The target was a phage tail assembly protein from Campylobacter.

Target sequence: MRKTTIKLPINGKEVEIFAPTVRVMKLAGLEKSDDERAIKLVVSCANMSSDEVESLDMLDFKAIEEVVKDFLQPAKKSA

Starting minibinder sequence: SHFFMKNLDPEELIEYVRESGYSPQFYIDGLKRVVKMLKKEGKPELKGLIELFEEAIEILEELKEAIENQ

Predicted starting complex, target first:
Amino acid sequence: MRKTTIKLPINGKEVEIFAPTVRVMKLAGLEKSDDERAIKLVVSCANMSSDEVESLDMLDFKAIEEVVKDFLQPAKKSA
Amino acid sequence: SHFFMKNLDPEELIEYVRESGYSPQFYIDGLKRVVKMLKKEGKPELKGLIELFEEAIEILEELKEAIENQ
């Protein structure tokens, strides 16, 4: 299972972030808003509670989201 | 994509920092510290994160300069 660990820029904690599975992507896709889908992905991939995720500084949340987004990017599209 | 929040919006970041009660420099310092660590590790899968943070730093440096020039 692919994973990476980063240090969050604002709260300073290290967080382990896992690549989303097909199941996680399917379940997150049931949410109707972009914000709720992003929260669900971060909850699942960083193994945090919804309350913890919703309490993150905006930049800490975006950091985790960007790592998840990078796991989903096809590397073969780069020039 | 539909699964992610929007890219970093300068106006949204500036408003968030303004409402936070912390200075732009507080955020700049934290971001620079992590960017330095990420660049030192050199992991290609973290390139997007580095770019996001560098964009945030640039926006907040401009905010800091605007405040200091008042």

The structures and binding effects that follow, however plausible, were computed rather than measured.

The first round changed leucine 31 to lysine, in the binder's second helix, and predicted binding was far weaker. The leucine had rested against Pro9 and Leu59 of the target, and with lysine there the binder could not be placed reliably. A charged amine probably suited those nonpolar neighbours poorly. The starting design remained the parent sequence, the best so far and the basis for the next substitution.

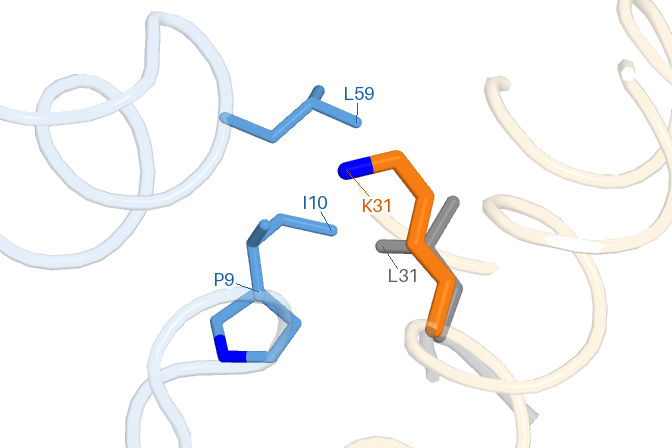
Leucine 31 to lysine is overlaid on the parent pose near target Pro9, Ile10 and Leu59, with the old side chain gray, the new one orange and target residues blue. Dashes in these pictures mark polar contacts in a single prediction; the text goes by what most predictions agree on, which may be fewer bonds.

Round two combined phenylalanine 4 to alanine, in the N-terminal loop, with glutamate 45 to lysine and leucine 49 to glutamate, in the third helix. The variant scored far below the parent sequence and had no dependable pose. Phe4 and Glu45 had only grazed the target, whereas Leu49 had nestled against its Ile6, Ala63 and Glu66. Putting a carboxylate beside Glu66 was a plausible culprit, though it was not tested alone.

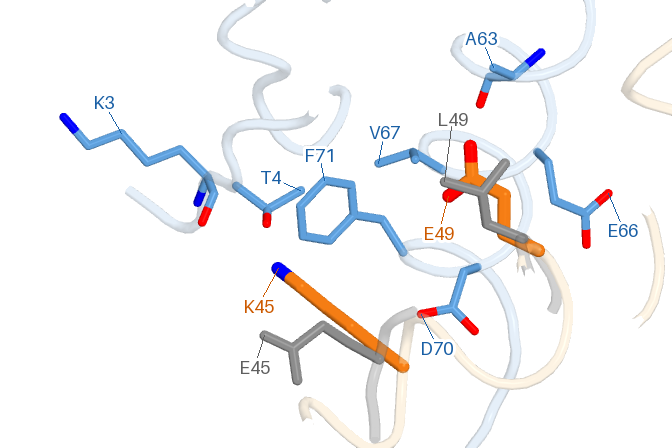
Leucine 49 to glutamate and glutamate 45 to lysine are overlaid near target Ala63, Glu66, Val67 and Asp70.

Next came methionine 5 to isoleucine, tyrosine 16 to isoleucine and tyrosine 27 to tryptophan, which together ranked far worse. In the binder's loop, Met5 had touched target Ala38 and Glu65, with a backbone hydrogen bond to the latter. Tyr16, in the first helix, had hydrogen-bonded to target Asp57 and the backbone of Met58, while Tyr27, in the second, had covered target Ile10 and Leu59. With all three sites disturbed and no trustworthy complex, the blame could not be assigned.

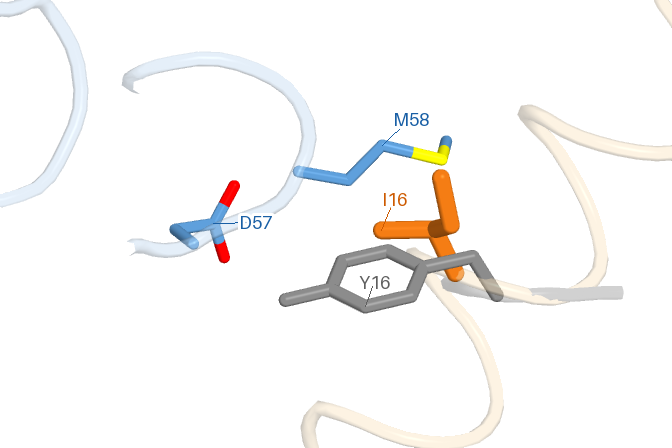
Tyrosine 16 to isoleucine is overlaid beside target Asp57 and Met58.

Changing leucine 49 to tyrosine alone was expected to reduce affinity sharply, and it left the binding mode uncertain. The space by target Ile6, Ala63 and Glu66 apparently suited a compact aliphatic side chain better than a long ring with a polar tip.

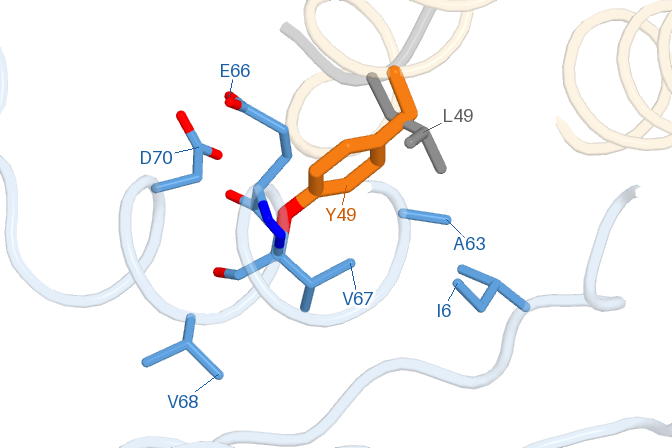
Leucine 49 to tyrosine appears with target Ile6, Ala63, Glu66 and Val67.

In round five, tyrosine 27 to histidine came out far behind in the prediction. No convincing pose emerged, perhaps because the smaller, more polar ring could not cover target Ile10 and Leu59 as tyrosine had.

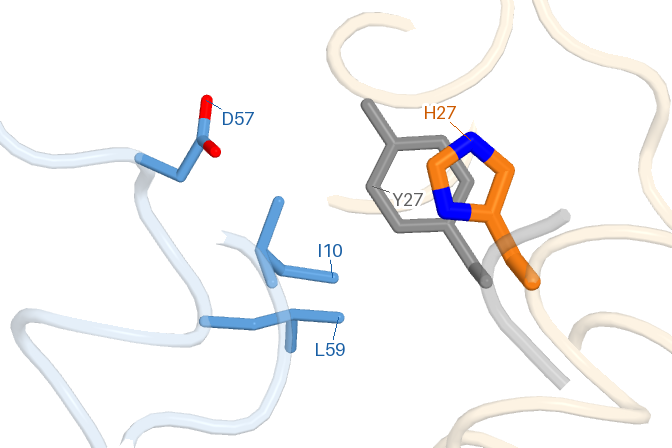
Tyrosine 27 to histidine is shown with target Ile10, Asp57 and Leu59.

Glycine 30 to methionine, in the second helix, scored far below the parent sequence. The glycine had just brushed target Pro9, and the variant found no clear placement. Having no side chain here may have been what let the helix approach closely.

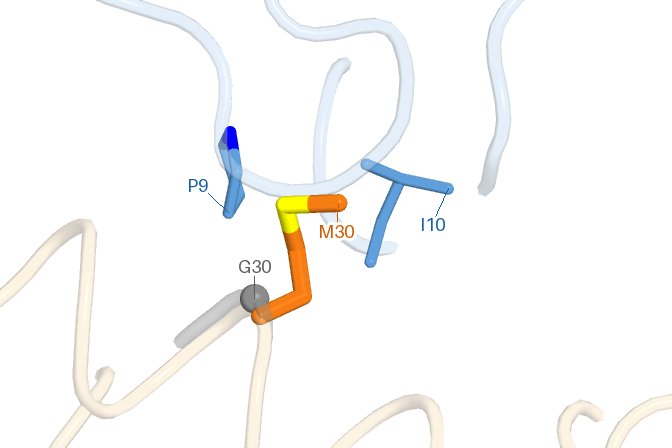
Glycine 30 to methionine is overlaid near target Pro9 and Ile10.

Round seven brought leucine 13 to threonine in the first helix, with leucine 52 to isoleucine and alanine 56 to lysine in the third. Predicted binding was much weaker, and the pose unreliable. Leu13 had leaned on target Leu59, which Ala56 also skimmed, and Leu52 had lain along target Lys62 and Glu66. Added polarity around Leu59 could have hurt, but so could the altered branching at position 52.

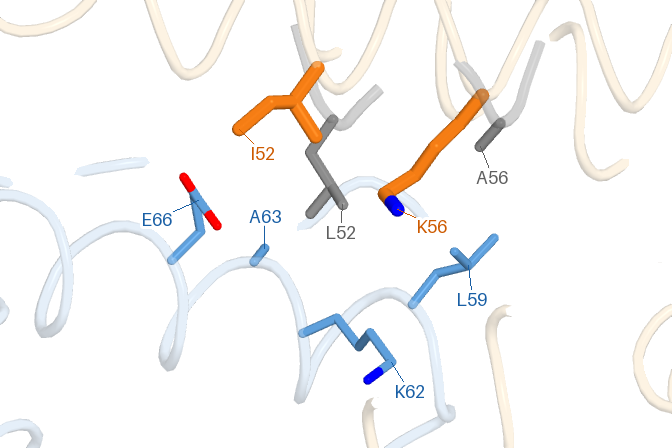
Leucine 52 to isoleucine and alanine 56 to lysine are overlaid with target Leu59, Lys62, Ala63 and Glu66.

The eighth round, leucine 31 to alanine, ranked far worse and gave no credible complex. Unlike lysine, alanine added no charge and simply shortened the side chain that had reached target Pro9 and Leu59. Together, the two substitutions suggested that leucine's nonpolar bulk was itself needed.

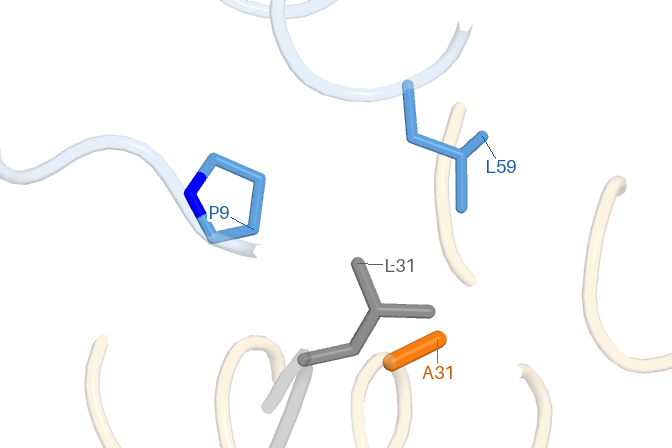
Leucine 31 to alanine appears beside target Pro9 and Leu59.

Histidine 2 to tyrosine, glycine 30 to leucine and leucine 49 to tryptophan were then combined, and were expected to reduce affinity greatly. His2, in the loop, had made only glancing contact with target Asp34. The other substitutions added bulk near target Pro9 and Ala63, so crowding was plausible, although the pose was too uncertain to show it. The parent sequence was still the starting design.

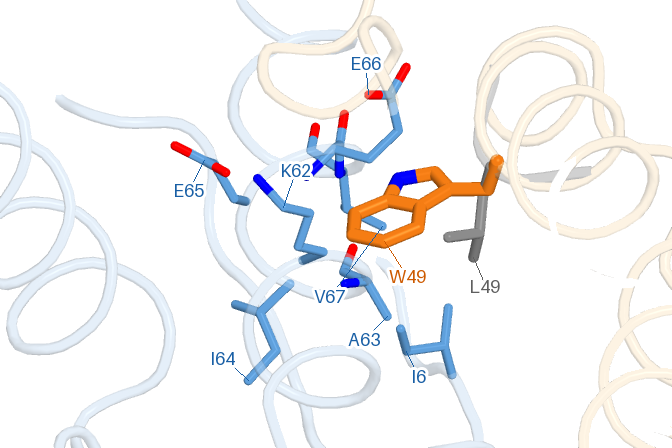
Leucine 49 to tryptophan is overlaid among target Ile6, Lys62, Ala63, Glu66 and Val67.

Round ten changed tyrosine 16 to histidine, which came out far ahead in the prediction and was carried forward. Histidine kept the hydrogen bond to target Asp57 and the packing against Asp57 and Met58, but gave up the bond to the Met58 backbone. Elsewhere, binder Tyr27 gained contact with Asp57, and binder Leu52 lost touch with target Glu66. The shorter side chain may have let the binder settle better around Asp57, though these shifts did not fully explain so large a gain.

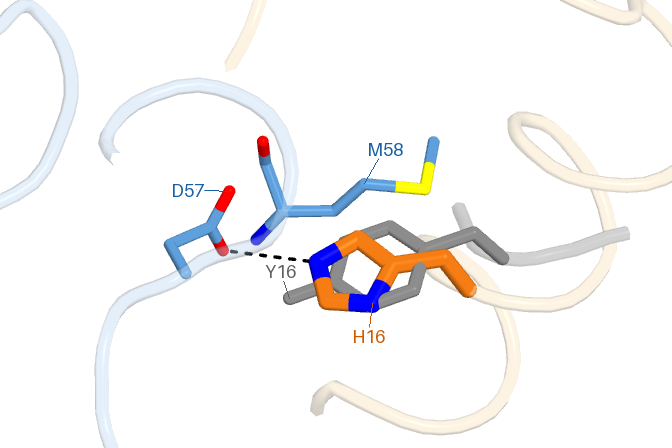
Tyrosine 16 to histidine is shown with target Asp57 and Met58.

Histidine 2 to asparagine scored above this new parent sequence and was also kept. By now position 2 made a backbone hydrogen bond to target Arg37, and it did so with either residue, so the contacts left the improvement unexplained.

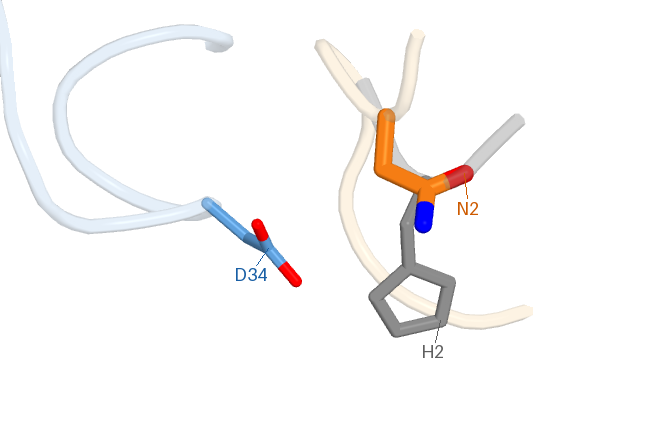
Histidine 2 to asparagine appears near target Asp34.

With phenylalanine 53 to tyrosine, in the third helix, predicted binding was far weaker. Phenylalanine had sat against target Pro9 and Ala63. The variant adopted a different pose, in which tyrosine lay against target Asp57 and Met58 and hydrogen-bonded to Asp57 and the Met58 backbone. The added hydroxyl probably did not fit the original site, and the new bonds belonged to a less favorable arrangement.

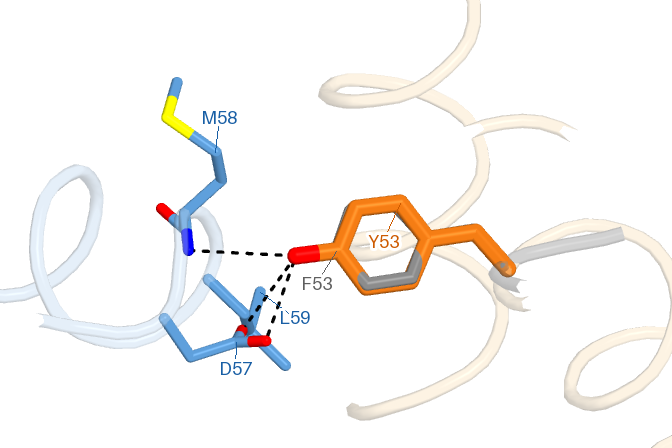
Phenylalanine 53 to tyrosine is shown with target Asp57, Met58 and Leu59, with the old binder laid onto the new pose.

Round thirteen, tyrosine 22 to arginine, was expected to enhance affinity and joined the parent sequence. From the loop between the first two helices, tyrosine had made no lasting contact, whereas arginine lightly touched target Ile10 and Asp57. Attraction to the aspartate may have helped, although no salt bridge was seen.

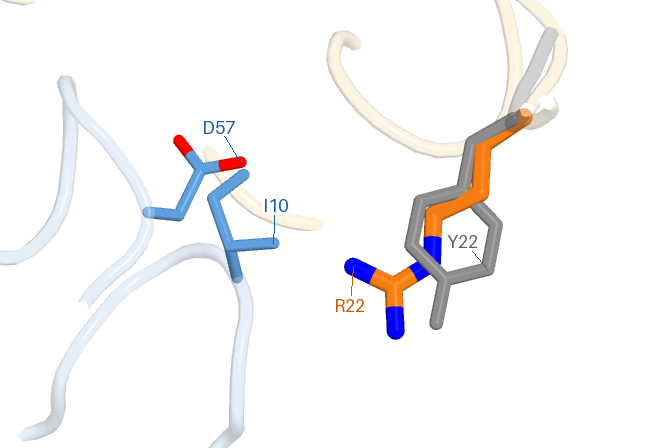
Tyrosine 22 to arginine appears with target Ile10 and Asp57.

Methionine 37 to glutamate, in the second helix, ranked about level and was not adopted. Methionine had lain against target Lys7, while glutamate, despite its complementary charge, found no stable partner. That contact therefore seemed to contribute little.

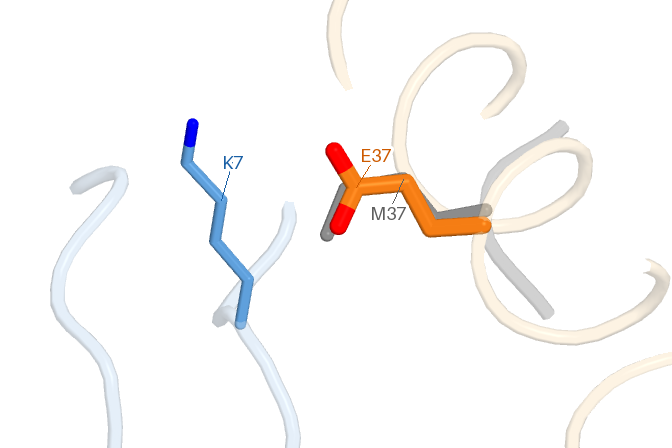
Methionine 37 to glutamate is shown beside target Lys7.

Round fifteen altered the third helix with glutamate 45 to arginine, leucine 46 to histidine and phenylalanine 53 to glutamine. Predicted binding was stronger, and all three were retained. Where Glu45 had grazed target Asp70, Arg45 rested on target Phe71, albeit near the like charge of target Arg2. Position 46 stayed peripheral, brushing target Thr4 and Ile6 instead of Ile6 and Val67. Gln53 gave up phenylalanine's packing and only skimmed target Pro9. The Phe71 contact and the removal of an acid near Asp70 might have outweighed that loss, but no substitution was isolated.

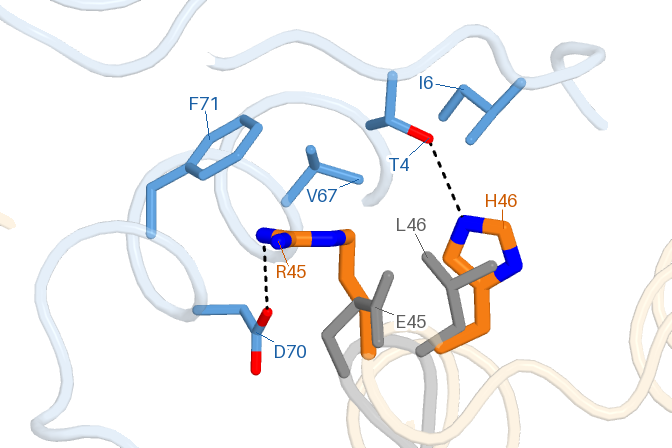
Glutamate 45 to arginine and leucine 46 to histidine appear with target Thr4, Ile6, Val67, Asp70 and Phe71.

Phenylalanine 3 to glutamine, methionine 5 to leucine and tyrosine 27 to valine together scored far below the parent sequence, with no reliable pose. In the parent's loop, Phe3 had spread across target Met25, Ala28, Gly29, Arg37 and Leu41, and Met5 had touched target Phe61 while keeping its backbone bond to Glu65. Tyr27 had contacted target Ile10, Asp57 and Leu59, hydrogen-bonding to the aspartate. Losing either well-seated ring could have been costly, as could reshaping position 5.

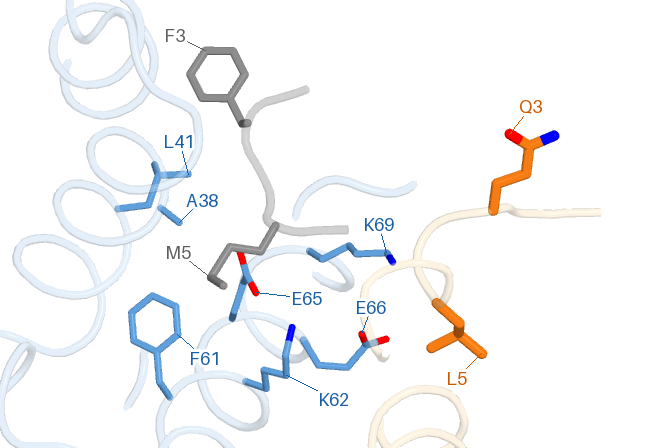
Methionine 5 to leucine and phenylalanine 3 to glutamine are overlaid near target Ala38, Leu41, Phe61 and Glu65.

Histidine 16 to glutamine came out roughly even in the prediction, so histidine stayed. Glutamine still met target Met58 but lost both the packing and the hydrogen bond with Asp57, and binder Leu8 parted from target Lys62. The bond from position 16 thus appeared dispensable, and histidine's advantage over tyrosine may have owed more to size.

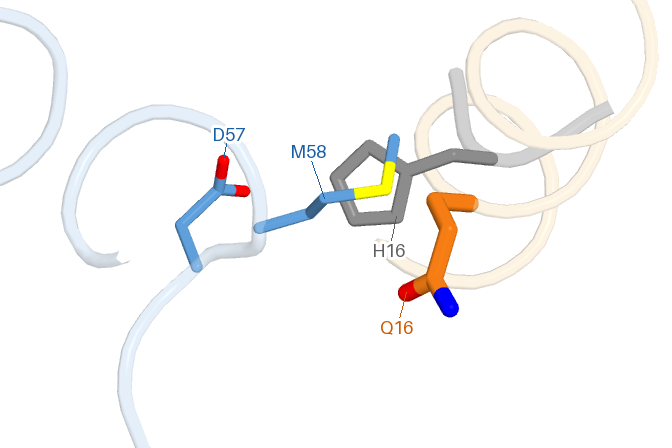
Histidine 16 to glutamine is shown with target Asp57 and Met58.

Valine 34 to isoleucine, in the second helix, ranked far worse. Both side chains sat against target Lys7 and Pro9, and binder Phe26 even gained contact with target Ile10. The contacts did not account for the drop, though the extra carbon might have strained a tight fit.

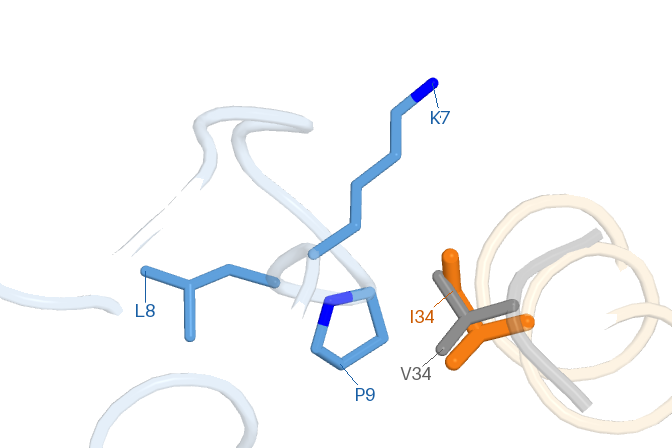
Valine 34 to isoleucine appears beside target Lys7, Leu8 and Pro9.

Leucine 13 to phenylalanine was expected to reduce affinity substantially. From the first helix, leucine had reached both Met58 and Leu59 of the target, but phenylalanine met only Leu59. The flat, rigid ring presumably matched that surface less well.

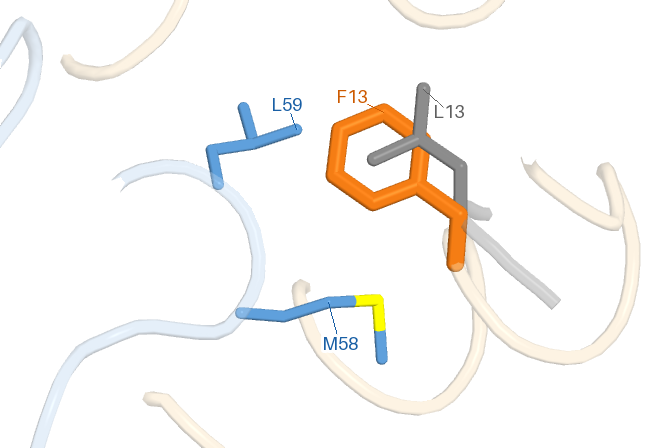
Leucine 13 to phenylalanine is shown with target Met58 and Leu59.

The best design was the one from round fifteen, carrying Asn2, His16, Arg22, Arg45, His46 and Gln53. It ranked far better than the start, and its interface was predicted with confidence.

Final sequence: SNFFMKNLDPEELIEHVRESGRSPQFYIDGLKRVVKMLKKEGKPRHKGLIELQEEAIEILEELKEAIENQ

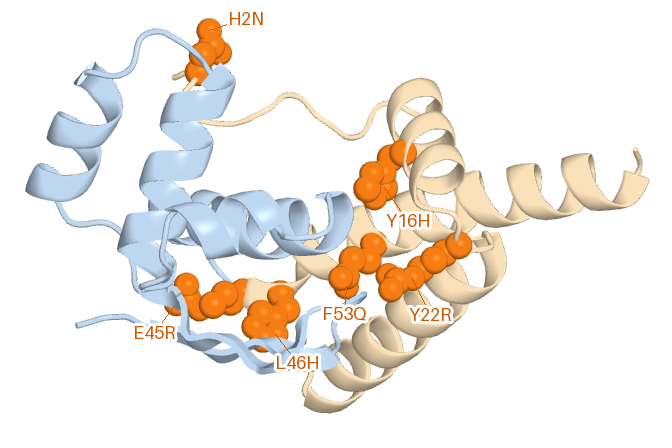
The whole final complex shows the target in pale blue and the binder in pale orange, with side chains that differ from the start as orange spheres.

Overall, the predictions favored closely fitted nonpolar side chains around target Pro9, Met58 and Leu59: leucine at binder positions 13 and 31, valine at 34, and glycine leaving room at 30. They also favored binder Leu49 against target Ile6, Ala63 and Glu66. Around target Asp57, they preferred tyrosine at 27, histidine or glutamine at 16, and arginine at 22. In the final model, the binder's loop added Phe3 near target Met25 and Leu41, Phe4 near Leu41, Val68 and Leu72, and Met5 on Phe61, along with backbone hydrogen bonds to target Arg37, Lys62 and Glu65, though none of those three side chains was tested alone.

Polar or charged residues were tolerated at binder position 37 and favored as a set at 45, 46 and 53. The changes to avoid, by these predictions, were charge or lost bulk at 31, histidine at 27, tyrosine at 53, and larger side chains at 13, 30, 34 or 49.